# Antibody Fv variants against a bacterial Trm112 family protein

The site on this bacterial Trm112 family protein poses a problem of mixed chemistry. Acidic and basic side chains lie close together, beside a glycine- and alanine-rich loop that offers mostly backbone and small nonpolar surfaces. A binder has to suit both.

Target sequence: MVDAELLEILVCPEDKTPVTLASAETLAALNARIAAGDVKTRGGAAVAEPVTEGLVRADGKYLYPVREDIPVMLIDEAIPVG

Starting Fv: VH: QVQLQESGPGLVKPSETLSLTCTVSGFLSDLNRWHWVRQAPGKGLEWLGVIDVEGYAKYNTPFTSRLTISVDTSKNQFSLKLSSVTAADTAVYYCARDDGTSLAHWGQGTLVTVSS VL: EIVLTQSPDFQSVTPKEKVTITCRASQSVRKFLHWYQQKPDQSPKLLIKHISTLLSGIPSRFSGSGSGTDFTLTINSLEAEDAATYYCQQGYDSLWTFGQGTKLEIK

Structure prediction before any mutation:
Amino acid sequence: MVDAELLEILVCPEDKTPVTLASAETLAALNARIAAGDVKTRGGAAVAEPVTEGLVRADGKYLYPVREDIPVMLIDEAIPVG
Amino acid sequence: QVQLQESGPGLVKPSETLSLTCTVSGFLSDLNRWHWVRQAPGKGLEWLGVIDVEGYAKYNTPFTSRLTISVDTSKNQFSLKLSSVTAADTAVYYCARDDGTSLAHWGQGTLVTVSS
Amino acid sequence: EIVLTQSPDFQSVTPKEKVTITCRASQSVRKFLHWYQQKPDQSPKLLIKHISTLLSGIPSRFSGSGSGTDFTLTINSLEAEDAATYYCQQGYDSLWTFGQGTKLEIK
């Protein structure tokens, strides 16, 4: 789980806007699409595994996955969600 | 329904820049990406690269120094510029929209010949 | 780069026979392997996505199978309209690749 103090200072690496934790509803919808095989990162790699925690850009368009409590704040790894 | 149409000059001189535009009609989504694929006469399909609606592009390795893909969302267009062309760049050029990890929507293709 | 190698490059076949085309990936592409048909002077047409899922409108004589690195496109009871070149494509890696193609001709 991402540390609350870290979450307050994290921003999207592309446009520097804030990020917030993805809701359970957002993750469930994303994971249904991942199971269907229809999701890729902005870098173009297929997303083959479920995402259990993520940070959503302020405008709701991209999710940055969190892996083992570490946010992956790379544009290439961002997942379109909205 | 989505339709894609390539346009641009059919003849380009060696060493010059090949420039093509793909015009997209129908529904657009921030989730889609827009690809260029080419096919030299009698040869197979070659993936060139892709761009998203915010302008984030990825290029196939041999083309990273010569290829630029750009998008103009106000015109529903994305484009290809390939610099320093040679006869080896003669091909049919297709634009396409991805459907997840595959390409379900293709333009009709346009032949570009590189010749003096 | 993930290299996709198809076999055979070319096959001349009799109508109504079964045709098998293979695609081998240089590393696992999981389920992200897709098949296309291209007729002369036409754009490629997606036939099968994710190894075995036929797109709407594709005849049931087409099927796909395989996993990981070894994949097969099968055409049961070939018809004259199936004369075309067939390509596999992987979308697992950020740099997409196509196989070199398999051209089918009808005797």

Numbering is sequential along each chain, and binder residues are labelled heavy or light. All structures and outcomes here are computed rather than measured, so real binding may differ. Each design makes one swap in the parent sequence, meaning the best sequence so far, and is compared with it.

## Glutamine in place of heavy Tyr56

This design models glutamine in place of heavy Tyr56, and it appears to impair predicted binding severely. The CDR-H2 tyrosine lies against target Arg42, Ile75 and Asp76 and hydrogen-bonds to Asp76. The variant cannot be placed reliably on the target, so its contacts are unknown. Glutamine may be too polar to replace the ring's packing surface.

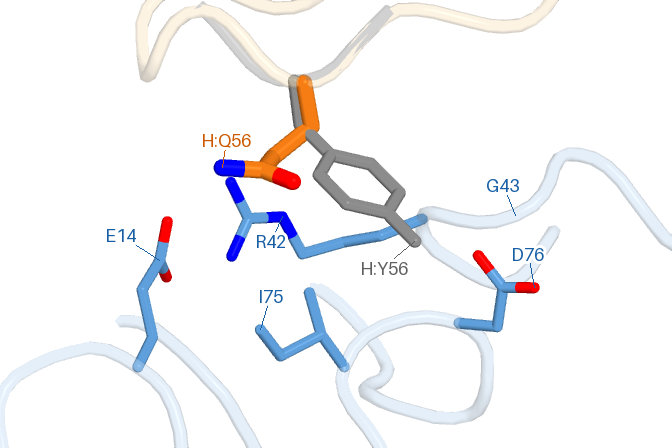
Glutamine (orange) in place of heavy Tyr56 (gray), overlaid on the parent's pose, with target residues including Arg42, Ile75 and Asp76 in blue. Throughout, dashed lines are the polar contacts of just the one model drawn; a bond that most other predictions lack is treated as absent in the text.

## Leucine in place of light Phe32

Putting leucine in place of light Phe32 seems to hurt predicted binding. In CDR-L1, phenylalanine covers target Gly37, Ala46 and Ala48, whereas leucine only grazes the first two. Light Lys31 and His50 also lose hydrogen bonds to the target backbone, although His50 gains one to target Asp38. A broad ring probably suits these small residues better.

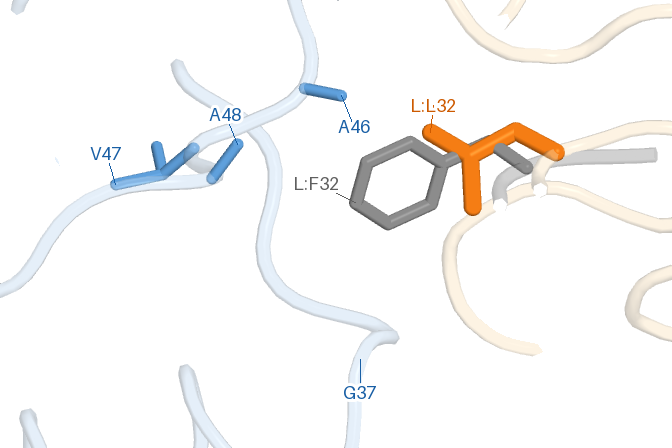
Leucine in place of light Phe32, with target Gly37, Ala46, Val47 and Ala48.

## Histidine in place of heavy Asp99

With histidine in place of heavy Asp99, the target is expected to find the Fv a tighter partner. The CDR-H3 aspartate has no lasting target contact. Histidine brushes target Asp38, and heavy Thr101 settles against target Ala46. The gain plausibly comes from removing a negative charge near target Asp38. This swap is carried forward.

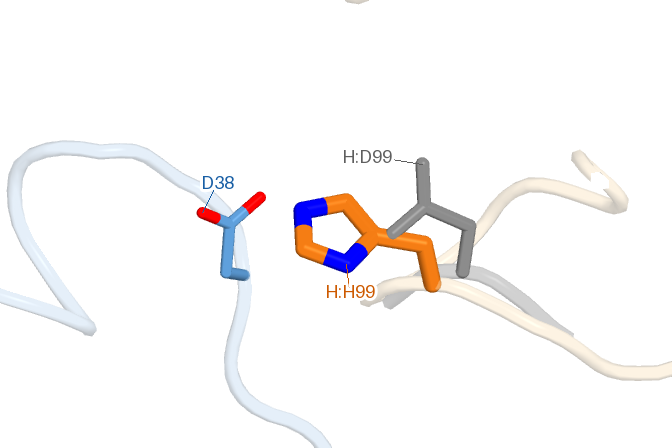
Histidine in place of heavy Asp99, with target Asp38.

## Glutamine in place of heavy Asp98

With glutamine in place of heavy Asp98, predicted affinity falls sharply. This CDR-H3 aspartate forms a salt bridge with target Lys40, which the neutral amide scarcely reaches. Heavy Arg33 and Gly100 also lose contacts with that lysine, and heavy Thr101 leaves target Ala46. The charge pair seems to organize the contacts around it.

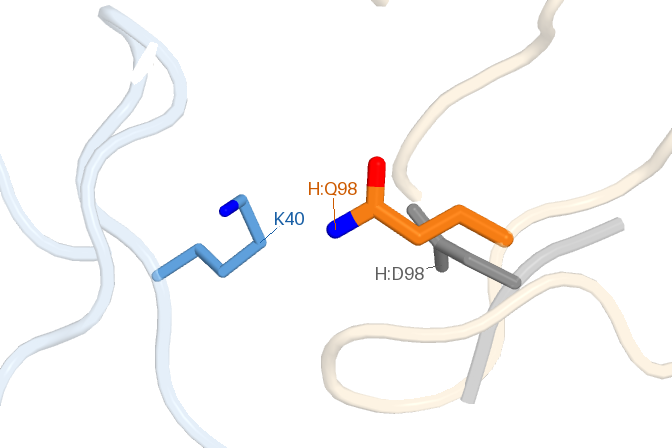
Glutamine in place of heavy Asp98, with target Lys40.

## Glutamate in place of heavy Trp34

Once glutamate stands in place of heavy Trp34, the complex is predicted to form more readily. Neither residue keeps contact with the target from this CDR-H1 position. Nearby, heavy Asp30 gains a hydrogen bond to target Tyr62 and the heavy Leu31 backbone gains one to target Lys40, while heavy Arg33 loses one to the target Arg42 backbone. The effect may be an indirect adjustment of the loop. The swap joins the parent sequence.

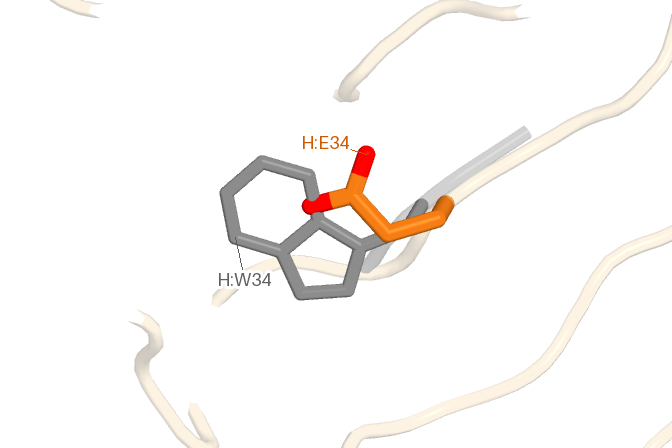
Glutamate in place of heavy Trp34, with no target residue close enough to draw.

## Phenylalanine in place of heavy Arg33

Modelled here is phenylalanine in place of heavy Arg33, and it appears to enhance binding. The CDR-H1 arginine rests on target Lys40, bringing two positive charges together. Phenylalanine fits against target Lys40, Arg42 and Pro80. Heavy Asp30, Leu31 and Glu54 gain packing, though heavy Asp30, heavy Leu31 and light Trp96 lose hydrogen bonds. Relief of charge repulsion is a likely cause, and the swap is kept.

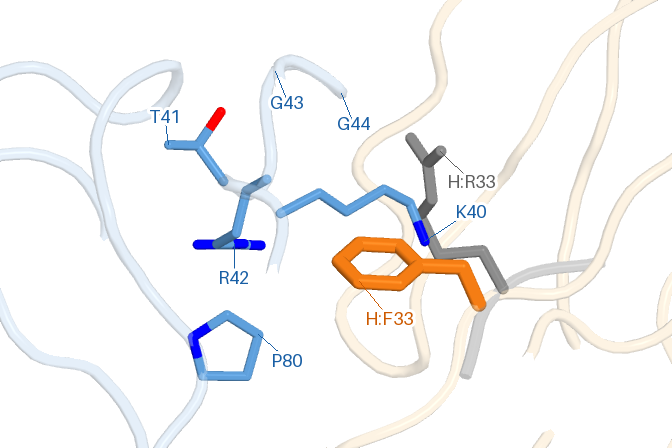
Phenylalanine in place of heavy Arg33, with target residues including Lys40, Arg42 and Pro80.

## Glycine in place of light Asp93

Glycine in place of light Asp93 seems to do little to predicted binding. Both residues only skim target Gly44 and Ala45, which suggests that this CDR-L3 side chain contributes little. The parent sequence stays as it is.

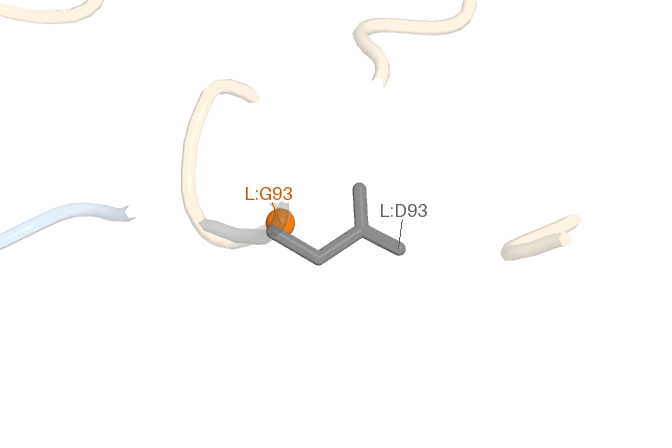
Glycine in place of light Asp93, with no target residue close enough to draw.

## Threonine in place of light Gly91

If threonine is built in place of light Gly91, the target is predicted to find an essentially unchanged partner. The CDR-L3 glycine has glancing contact with target Gly44 and Ala46, and threonine only with Ala46. Heavy Thr101 trades its packing against target Ala46 for a hydrogen bond to the target Gly37 backbone. These shifts may cancel out, and glycine stays.

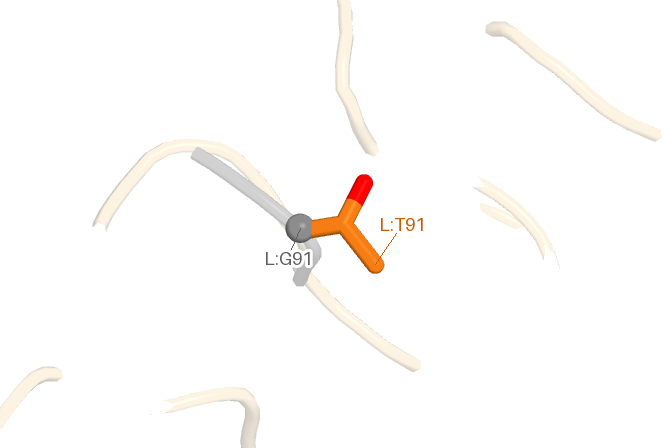
Threonine in place of light Gly91, with no target residue near enough to show.

## Glycine in place of heavy His99

With glycine in place of heavy His99, affinity is expected to stay about level. Either residue just reaches target Asp38, although heavy Thr101 loses its packing against target Ala46. This suggests that the earlier gain here owes more to removing aspartate than to adding histidine. The parent sequence keeps histidine.

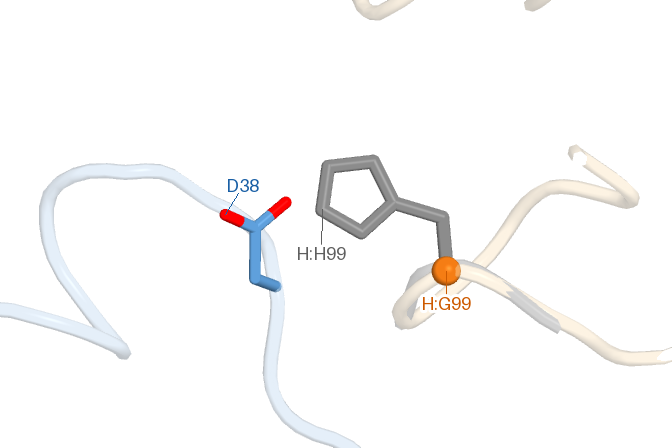
Glycine in place of heavy His99, with target Asp38.

## Phenylalanine in place of light Gly91

With phenylalanine in place of light Gly91, the modelled complex forms far less readily. Glycine's marginal contacts give way to packing and a backbone hydrogen bond with target Ala46. Heavy Thr101 shifts from that alanine to target Gly37, Asp38 and Val39, and light His50 loses its hydrogen bond to the target Ala36 backbone. The contacts alone do not explain so large a drop. The ring may crowd a space that still accommodates threonine.

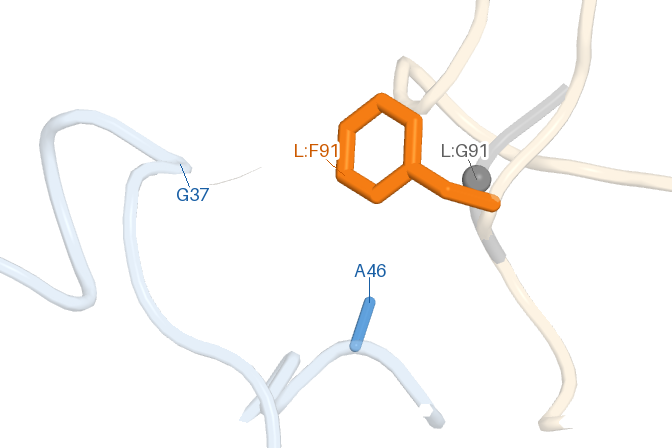
Phenylalanine in place of light Gly91, with target Gly37 and Ala46.

## Proline in place of light Leu95

This design models proline in place of light Leu95, and predicted binding appears largely unaffected. Neither residue holds a target contact, and CDR-L3 seems to tolerate proline's restricted backbone here. The swap is not carried forward.

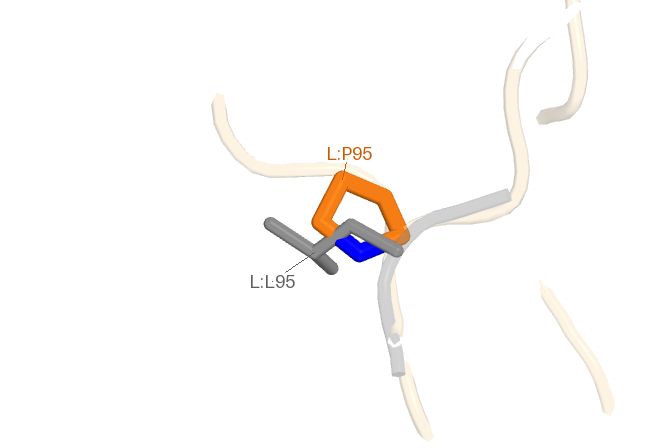
Proline in place of light Leu95, with no target residue close enough to draw.

## Leucine in place of heavy Tyr56

Leucine in place of heavy Tyr56 seems to make little difference to computed binding. It still rests against target Arg42 but gives up tyrosine's contacts with target Ile75 and Asp76, including the hydrogen bond. Set beside the glutamine design, made on an earlier parent sequence, this suggests that nonpolar packing against the arginine matters most. Tyrosine is retained.

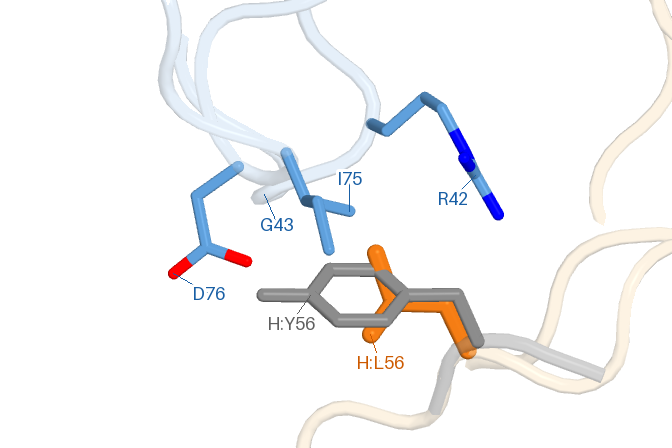
Leucine in place of heavy Tyr56, with target Arg42, Gly43, Ile75 and Asp76.

## Aspartate in place of light Ser94

Given aspartate in place of light Ser94, the Fv is predicted to be about as tight a partner as before. Both CDR-L3 residues sit against target Gly44, and the added charge finds no salt bridge. Serine stays.

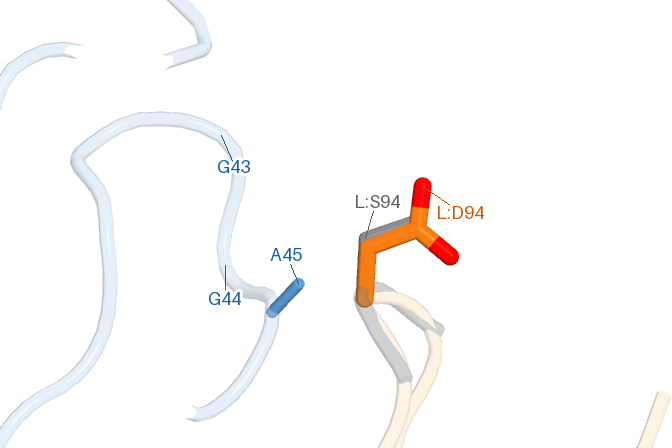
Aspartate in place of light Ser94, with target Gly43, Gly44 and Ala45.

## Asparagine in place of heavy Asp52

With asparagine in place of heavy Asp52, affinity is expected to decrease greatly. The salt bridge from this CDR-H2 position to target Arg42 dwindles to a faint contact, and heavy Asp30, Leu31 and Phe33 lose packing. Heavy Glu54 gains a salt bridge to target Arg42 and a hydrogen bond to target Tyr62, apparently without compensating. Since asparagine is nearly aspartate's shape, the lost charge is the likely cause.

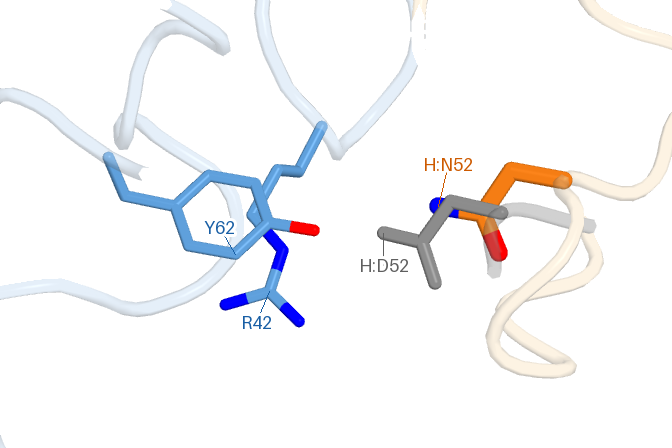
Asparagine in place of heavy Asp52, with target Arg42 and Tyr62.

## Glutamine in place of heavy Phe33

Once glutamine is in place of heavy Phe33, the complex is predicted to form about as readily. The ring's packing against target Lys40, Arg42 and Pro80 gives way to slight contact with target Lys40, Thr41 and Arg42. Being rid of arginine's charge therefore seems more important than having a ring. Phenylalanine remains.

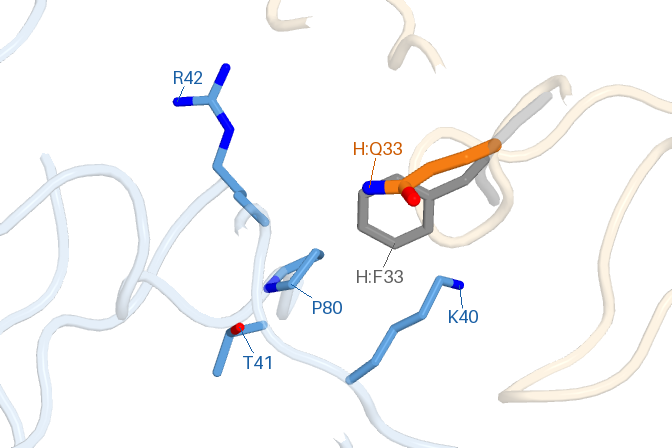
Glutamine in place of heavy Phe33, with target Lys40, Thr41, Arg42 and Pro80.

## The resulting sequence and what the target favors

The best design carries three heavy-chain swaps: phenylalanine in place of Arg33, glutamate in place of Trp34 and histidine in place of Asp99. It is predicted to bind far better than the starting Fv, and its interface is modelled with confidence.

Final Fv: VH: QVQLQESGPGLVKPSETLSLTCTVSGFLSDLNFEHWVRQAPGKGLEWLGVIDVEGYAKYNTPFTSRLTISVDTSKNQFSLKLSSVTAADTAVYYCARDHGTSLAHWGQGTLVTVSS VL: EIVLTQSPDFQSVTPKEKVTITCRASQSVRKFLHWYQQKPDQSPKLLIKHISTLLSGIPSRFSGSGSGTDFTLTINSLEAEDAATYYCQQGYDSLWTFGQGTKLEIK

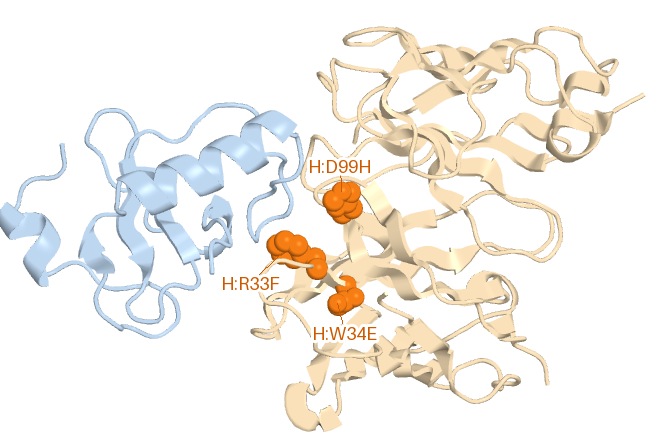
The whole final complex, with the target pale blue, the binder pale orange and the side chains that differ from the start as orange spheres.

The predictions favor acidic partners for the target's central basic residues: heavy Asp98 for target Lys40 and heavy Asp52 for target Arg42. A neutral amide at either position is very costly. They also favor a side chain with nonpolar bulk, tyrosine or leucine, at heavy position 56, and phenylalanine over leucine at light position 32, across the target's glycine and alanines.

Light positions 93 to 95 tolerate the swaps tried. Glutamate is favored over tryptophan at heavy position 34, but that position usually faces the domain core, so the preference may not transfer to other binders.

The features to avoid, by these predictions, are a positive charge at heavy position 33 beside target Lys40, a negative charge at heavy position 99 near target Asp38, and a bulky ring at light position 91.